# Maturing a Nanobody Against YdaS, One Mutant at a Time

The target is YdaS, a DNA-binding transcriptional regulator of the Cro superfamily from unclassified Sphingomonas; the sequence shown may be one domain of it. The binder is a nanobody, and residues are numbered sequentially along each chain as shown.

Target sequence: MDPTSSKAAGELARAVELLGGQAAVARLVGVAQPSVWKWLRRGKHLPGEHVLKLEKALQEIGSPINRHDLRPDLYPREDHAVSHDTATMEPAR

Starting nanobody sequence: DVQLQESGGGLVQAGGSLRLSCAASGSTLDDYIVGWWRQAPGKEREFVARIYGESNTYLADSVKGRFTISIDSAENTLALQMNRLKPEDTAVYYCFALYDRPYWGQGTQVTVSS

Here is the predicted structure of the unmutated complex.
Amino acid sequence: MDPTSSKAAGELARAVELLGGQAAVARLVGVAQPSVWKWLRRGKHLPGEHVLKLEKALQEIGSPINRHDLRPDLYPREDHAVSHDTATMEPAR
Amino acid sequence: DVQLQESGGGLVQAGGSLRLSCAASGSTLDDYIVGWWRQAPGKEREFVARIYGESNTYLADSVKGRFTISIDSAENTLALQMNRLKPEDTAVYYCFALYDRPYWGQGTQVTVSS
Repeated sequence: MDPTSSKAAGELARAVELLGGQAAVARLVGVAQPSVWKWLRRGKHLPGEHVLKLEKALQEIGSPINRHDLRPDLYPREDHAVSHDTATMEPAR
Repeated sequence: DVQLQESGGGLVQAGGSLRLSCAASGSTLDDYIVGWWRQAPGKEREFVARIYGESNTYLADSVKGRFTISIDSAENTLALQMNRLKPEDTAVYYCFALYDRPYWGQGTQVTVSS
């Protein structure tokens, strides 16, 4: 097991736990629970169409986990670190 | 759908205590994440506390050690015990419940005088 696995996968797992589990997340984003289970498998990810809805649910419970944590490839953090279109993701939380 | 009604707000001196209640009707709170947000005049809403089930709790740093959140499943109510109140705690307190989308109460005013 590579110990440098994606931070985004860890953030999704934490988000699912905070929101009350896979069934709860499925209700929040409007999918069947097996879909959420599949997102948590190794090498998988939260589909882009669900990112903002999950972020909004997390905001509603006071969690700081956001779109930049869940899909940094789609929503890179931007201050002074980006010199071109290559997304640079900083694990600063 | 769930309907939420807050109660227990009022005027209290700094250092005092209040207990807010949020009565839920239309659905039981069994599978809801429930909690409190507050809003002081001219400021954005601030997260206060949440609970899922009877023991999965989280409180904002600004209220840890002073506030306690709990749920009474038999009465289908959420409570916020607020101790050692400060003038900075003055706000309208809103109950929320999250299941498929957020549901909000109308709010109850808490005023802490110095």

Every structure and outcome here is computed, not measured, so experiments might show different binding.

## The three CDR loops at target L19, R27 and I61

The first mutant is D30S + I33V + Y99W, with two mutations in CDR1 and one in CDR3. Put simply, this trio is predicted to make the binder stick to the target more tightly than the starting design does. Binder residue 33 rests against target L19 and I61 both before and after the change, and residue 99 stays against target R27. Residue 30 has no steady contact in either version. The larger aromatic ring of W99 may cover R27 better, but the three mutations arrive together, so none can claim the gain. All three carry forward into the current lead.

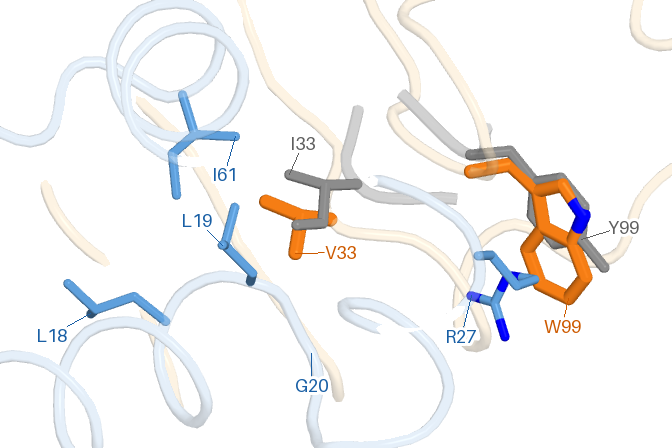
Close-up of I33V and Y99W, with the old side chains gray, the new ones orange, and target residues L18, L19, G20, R27 and I61 blue. Each close-up shows one of several predicted models, with close polar atoms joined by dashes; a bond that most other predictions lack is treated as absent in the text.

The next mutant changes one CDR2 residue, R50E. According to the prediction, it binds the target far worse than the current lead. In the lead, the R50 side chain hydrogen-bonds to the backbone of target I61 and also lies against that residue. The model gives no trustworthy pose for E50, so its own contacts cannot be read. A likely reason is that glutamate, shorter and of opposite charge, cannot stand in for arginine in both roles. R50 stays.

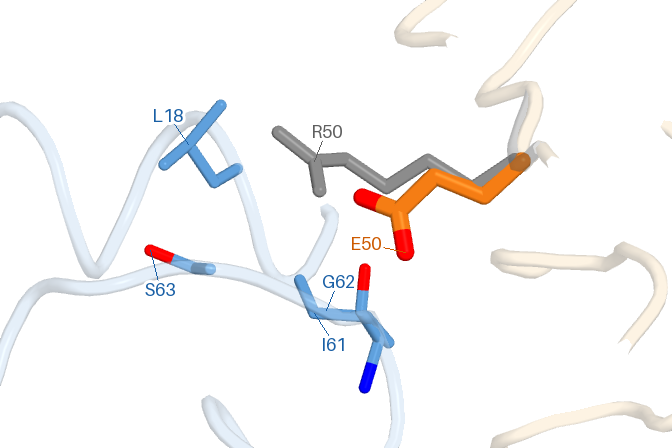
Close-up of R50E, laid onto the earlier design's pose, with target residues L18, I61, G62 and S63.

V33I + W99R returns to CDR1 and CDR3 together. Predicted engagement of the target by this mutant wanes sharply. V33 had been nestled against target L19 and I61, and W99 against target R27; the mutant's pose is too uncertain to show what replaces them. Since isoleucine already sat at 33 in the starting design, W99R is the natural suspect: it puts a positive charge near the positive R27. That remains an inference, because the pair was never separated. The lead keeps V33 and W99.

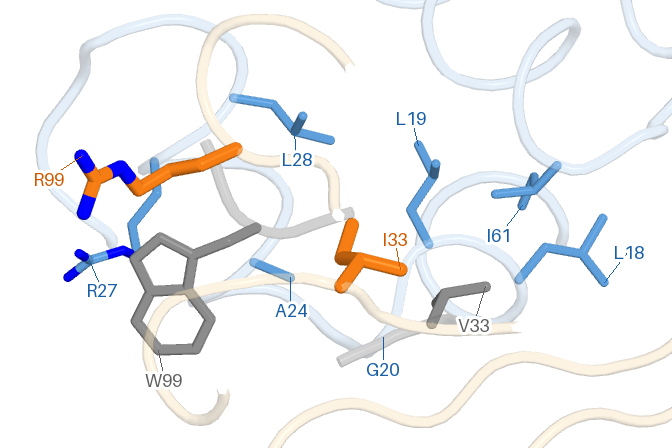
Close-up of V33I and W99R, with target residues L18, L19, G20, A24, R27, L28 and I61.

R50P + Y52S + F96L alters two CDR2 residues and one in CDR3. Predicted affinity stands far below that of the current lead. Three contacts are at stake: R50 with target I61, F96 also with I61, and Y52, whose side chain hydrogen-bonds to the backbone of target G20 and lies against it. No dependable pose emerges for the mutant. All three replacements are smaller, and proline and leucine cannot hydrogen-bond through their side chains, so lost contact is a reasonable guess. How the damage divides among them is unknown, and the lead is unchanged.

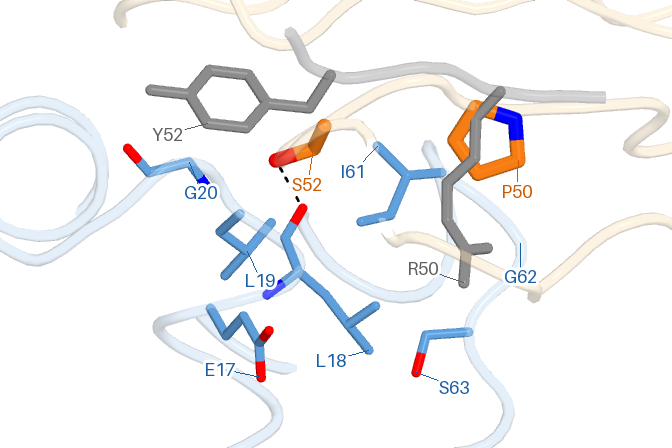
Close-up of R50P and Y52S, with target residues E17, L18, L19, G20, I61, G62 and S63.

R50M tests the CDR2 arginine alone again. With this mutation in place, the target is predicted to be engaged far worse than by the current lead. Methionine is long and flexible enough to lie against target I61, but it lacks arginine's charge and its strong hydrogen-bonding group. The modelled pose is not reliable, so the contacts cannot confirm the cause. Still, the result suggests that greasy contact at position 50 does not make up for the lost hydrogen bond to the I61 backbone. R50 remains in the lead.

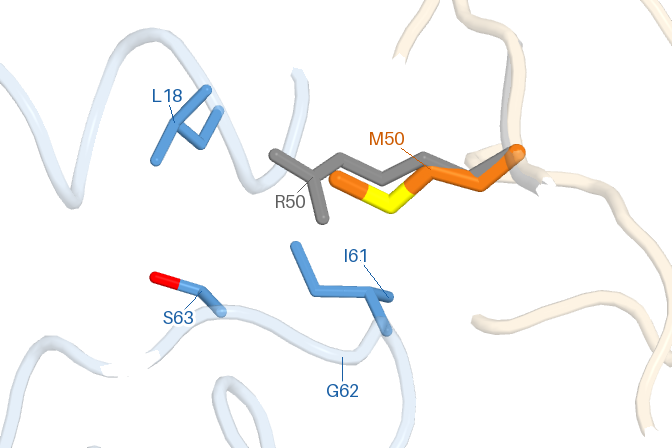
Close-up of R50M, laid onto the earlier design's pose, with target residues L18, I61, G62 and S63.

## CDR3 at target L28 and E60

L98I is a single, subtle mutation in CDR3. If it is engineered into this binder, the target is expected to find it a much looser partner. L98 lies against target L28 and I61 in the current lead. Isoleucine is just as greasy and has the same number of atoms, but it branches closer to the backbone. Shape, rather than polarity, is therefore the likely issue, though without a credible pose for I98 the size of the drop is not fully explained. L98 stays.

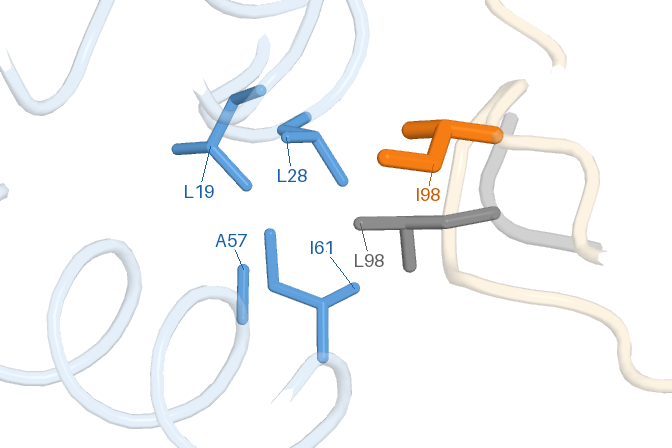
Close-up of L98I, with target residues L19, L28, A57 and I61.

V33A + Y58D + W99P spans all three CDRs. Put simply, it is predicted to make the binder stick to the target much less tightly. V33 and W99 hold their places against target L19 and I61 and target R27, while Y58 has no steady contact to lose. Alanine is smaller than valine, and proline lacks tryptophan's aromatic ring, so both contacts probably shrink. The model cannot place this mutant with confidence, and the trio leaves the blame undivided. None of the three is kept.

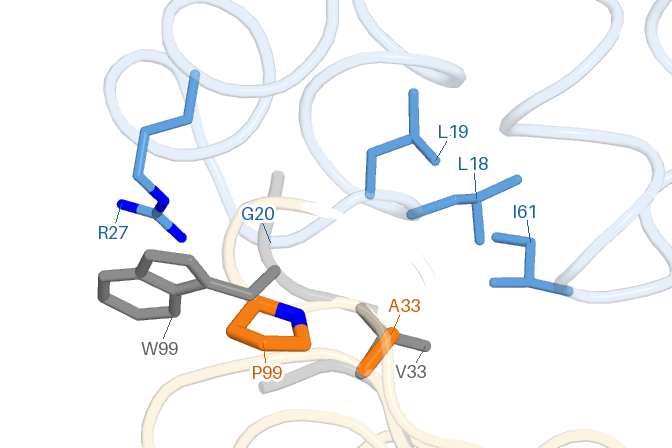
Close-up of V33A and W99P, laid onto the earlier design's pose, with target residues L18, L19, G20, R27 and I61.

V34T + P102I pairs a CDR1 mutation with one in CDR3. According to the prediction, this mutant binds the target better than the current lead. Residue 34 has no steady target contact before or after. Residue 102 rests against target E60 in both versions, as proline and then as isoleucine. Isoleucine's larger, more flexible side chain may fit there more easily, but the listed contacts do not change, so they do not explain the gain. Credit cannot be split between the two. Both enter the lead.

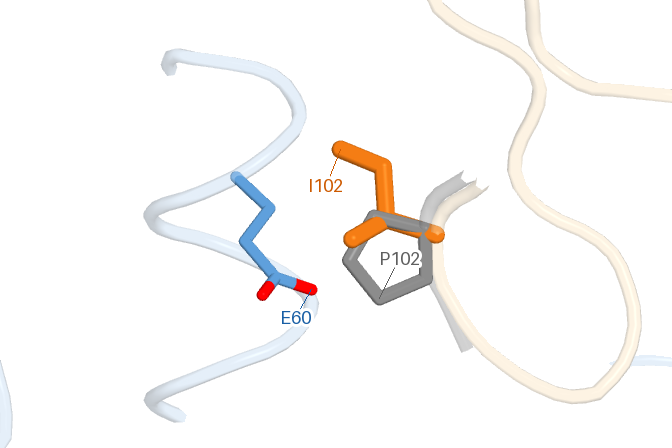
Close-up of P102I, with the old binder laid onto the new pose, and target residue E60.

## Binder R50 and F96 around target I61

R50F + Y52W + F96L revisits three positions at once. Engagement of the target by this mutant is predicted to wane severely. The lead's R50 and F96 both meet target I61, and Y52 holds the backbone of target G20. Here two side chains become large aromatics while F96 loses its ring. Phenylalanine at 50 cannot hydrogen-bond through its side chain, which fits the earlier R50 results, but no firm pose is available and the other two mutations may matter as well. The lead carries on without them.

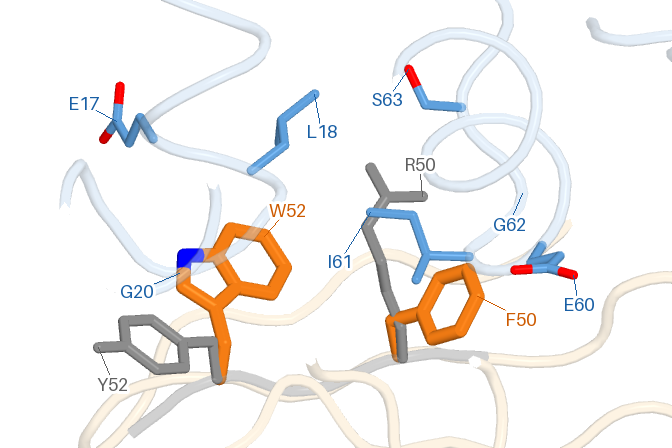
Close-up of R50F and Y52W, laid onto the earlier design's pose, with target residues E17, L18, G20, E60, I61, G62 and S63.

F96H isolates the CDR3 phenylalanine. Predicted affinity after this mutation stands far below that of the current lead. F96 sits against target I61, a greasy partner for a greasy ring. Histidine is also aromatic, but it is smaller and much more polar, so it is probably a poor match for that surface. The predicted pose is too shaky to show where H96 goes. F96 is retained.

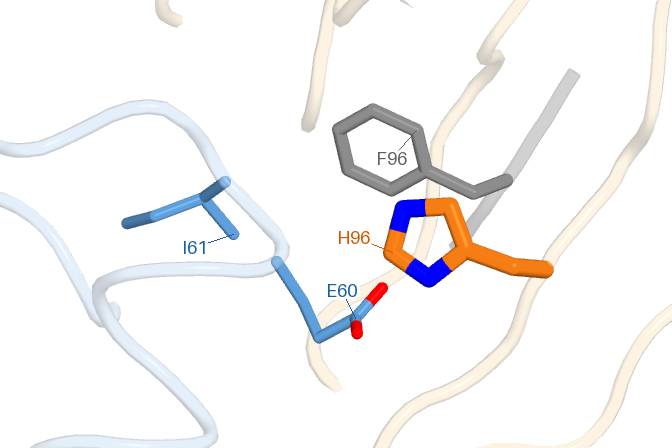
Close-up of F96H, with target residues E60 and I61.

V33Y + R50S changes CDR1 and CDR2 together. With both in place, the target is predicted to be engaged far worse than by the current lead. V33 touches target L19 and I61, and R50 grips the I61 backbone. Tyrosine is much bulkier than valine, while serine is too short to replace arginine's reach. Either could be harmful, and the absence of a usable pose leaves the question open. The lead keeps V33 and R50.

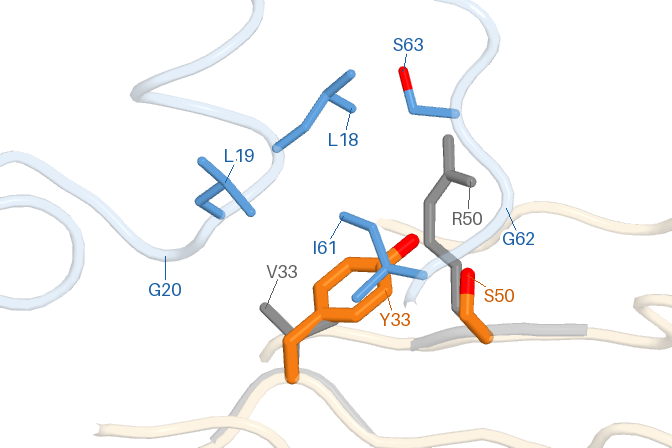
Close-up of V33Y and R50S, laid onto the earlier design's pose, with target residues L18, L19, G20, I61, G62 and S63.

F96I + R101Y makes two changes in CDR3. If they are engineered into this binder, the target is expected to find it a far looser partner. F96 covers target I61, whereas R101 only grazes target L28. Isoleucine is greasy but has no aromatic ring, so reduced cover over I61 is a plausible cause. R101Y may contribute too, and the model yields no pose that could settle it. Neither mutation is adopted.

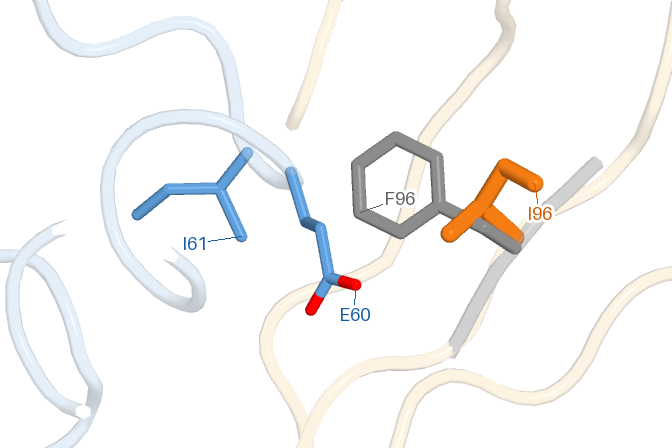
Close-up of F96I, laid onto the earlier design's pose, with target residues E60 and I61.

## The CDR3 tip at target R27 and E60

D100H is a single mutation in CDR3. Put simply, it is predicted to make the binder stick to the target much less tightly. D100 has only light contact with target R27 and L28, yet its negative charge is near the positive R27. Histidine removes that charge and may itself become positive, so lost attraction is a sensible inference. The mutant's placement is unreliable, and such a glancing contact does not fully account for so large a loss. D100 stays.

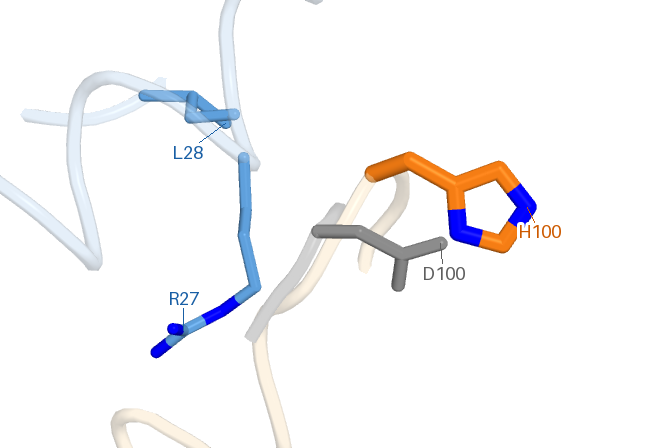
Close-up of D100H, with target residues R27 and L28.

I102T returns to CDR3 beside target E60. According to the prediction, this mutant binds the target better than the current lead. I102 merely leans on E60; T102 keeps that contact and adds a hydrogen bond to it. Elsewhere, binder L98 gains contact with target L19, and framework W104 settles against E60. Threonine's hydroxyl group suits a charged, polar neighbor better than isoleucine's purely greasy side chain, which probably helps. As the only mutation here, I102T accounts for the predicted gain, and T102 joins the lead.

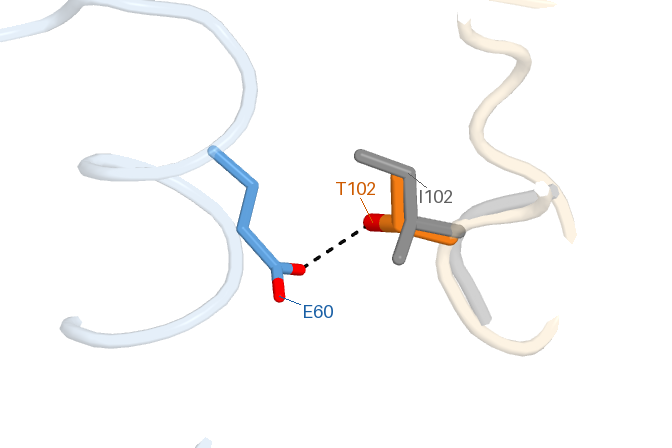
Close-up of I102T, with target residue E60.

V33I + W99Y + T102I restores residues used in earlier designs. Engagement of the target by this mutant is predicted to wane drastically. The lead has V33 at target L19 and I61, W99 at target R27, and T102 hydrogen-bonded to E60. Isoleucine cannot make that last bond through its side chain, and tyrosine offers a smaller aromatic surface than tryptophan. Yet each residue served in an earlier design, so the steepness of this fall is unexplained, especially without a reliable pose. The lead is unaltered.

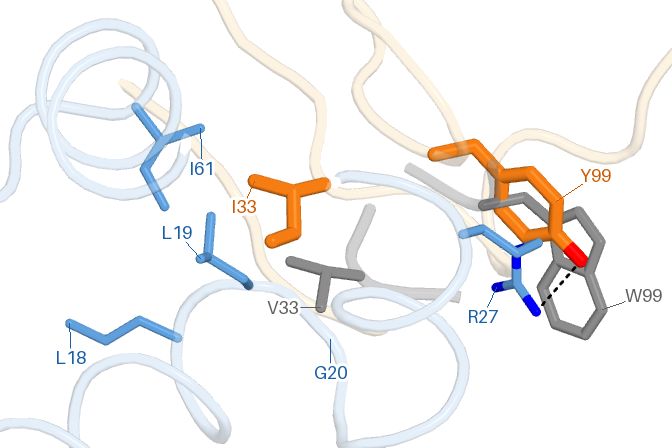
Close-up of V33I and W99Y, with target residues L18, L19, G20, R27 and I61.

## CDR contacts from target E17 to I61

D31N + V33L + R50Y combines two CDR1 mutations with one in CDR2. Predicted affinity stands far below that of the current lead. This mutant can be read in detail. N31 grazes target R27 as D31 did, and L33 still meets target L19 and I61. Y50 stays against I61, but its side chain now hydrogen-bonds to the backbone of target L18 instead of I61. Binder Y52 switches its bond from the G20 backbone to that of E17, and L98 loses L19 and I61. R50 lies near the like-charged target R14, yet removing that charge brings no predicted benefit here. The likeliest reading is that the new bonds do not repay the lost contacts, though the three mutations remain entangled. None is kept.

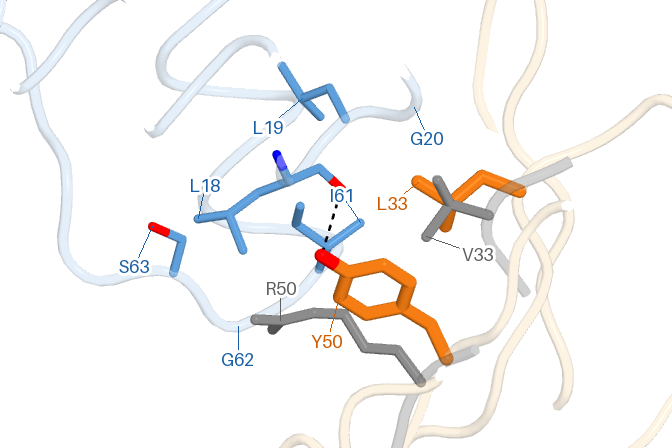
Close-up of V33L and R50Y, with target residues L18, L19, G20, I61, G62 and S63.

L98R + D100A changes two CDR3 residues. With both in place, the target is predicted to be engaged far worse than by the current lead. L98 is surrounded by target L19, L28 and I61, and D100 lightly touches R27 and L28. Arginine would bring charge to a greasy patch, while alanine removes the negative charge near R27. Both changes look unfavorable, but their shares cannot be separated, and the pose is not dependable. The lead keeps L98 and D100.

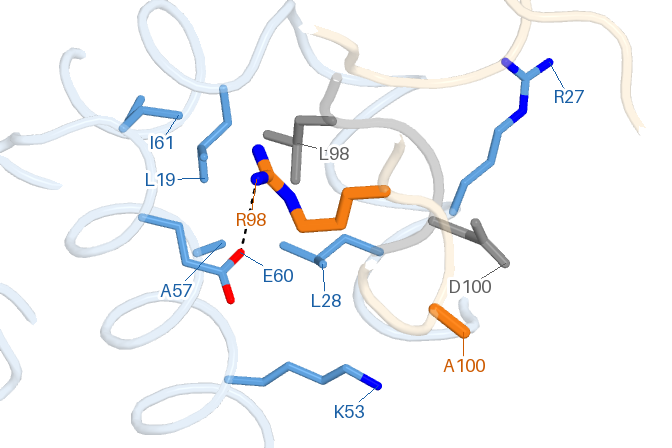
Close-up of L98R and D100A, with target residues L19, R27, L28, K53, A57, E60 and I61.

F96H is tried again, now beside T102. If it is engineered into this updated binder, the target is expected to find it a much looser partner. F96 still rests on target I61, and once more the histidine version has no trustworthy pose. The same inference holds: a smaller, more polar ring is a weak substitute on a greasy contact. F96 remains.

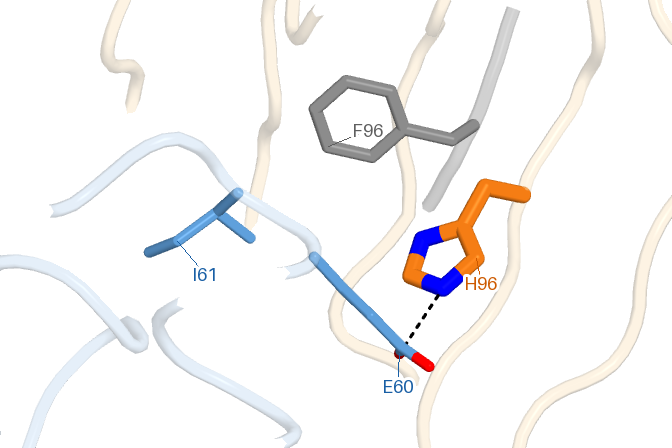
Close-up of F96H, with target residues E60 and I61.

## The final design

The overall best is the lead that gained I102T. Relative to the start it carries D30S + I33V + V34T + Y99W + P102T, and it is predicted to bind far better than the starting design.

Final nanobody sequence: DVQLQESGGGLVQAGGSLRLSCAASGSTLSDYVTGWWRQAPGKEREFVARIYGESNTYLADSVKGRFTISIDSAENTLALQMNRLKPEDTAVYYCFALWDRTYWGQGTQVTVSS

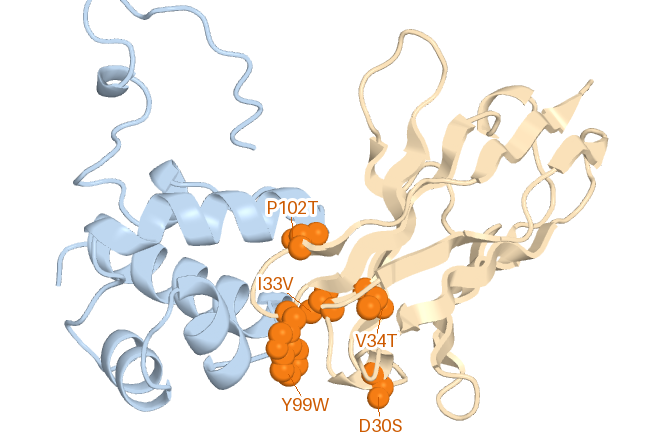
The whole final complex, with the target pale blue, the binder pale orange, and the side chains that differ from the start as orange spheres.

## What this target wants from a binder

The predictions favor a greasy core around target I61, framed by a few well-placed polar contacts.

Position 50 calls for arginine, whose side chain bonds to the I61 backbone. Glutamate and methionine each fail alone in the predictions, and proline, phenylalanine, serine and tyrosine all appear in losing combinations. Position 96 favors phenylalanine: histidine loses twice by itself, while leucine and isoleucine lose in company. Position 98 favors leucine, since even isoleucine is predicted to be costly; arginine there also loses, alongside D100A.

At position 99, facing target R27, a large aromatic looks best. Tryptophan came in with a gain and tyrosine served in the start, but arginine, proline and a return to tyrosine were tested only in combinations. Position 100 favors aspartate, as histidine alone is predicted to hurt. Position 102 favors threonine, which can both touch and hydrogen-bond to target E60.

Other lessons are softer. Valine suits position 33, but its alternatives were never tested alone. Y52 is worth keeping for its bond to the G20 backbone, though its replacements also came with other changes. S30 and T34 have no steady contact, so their value is unresolved. Framework residues W37, F47 and W104 also touch E60 or the I61–G62 stretch, but they were never varied.

What the predictions advise against is trading away R50's hydrogen bond, putting polar or charged groups against I61 and its greasy neighbors, and adding positive charge near R27.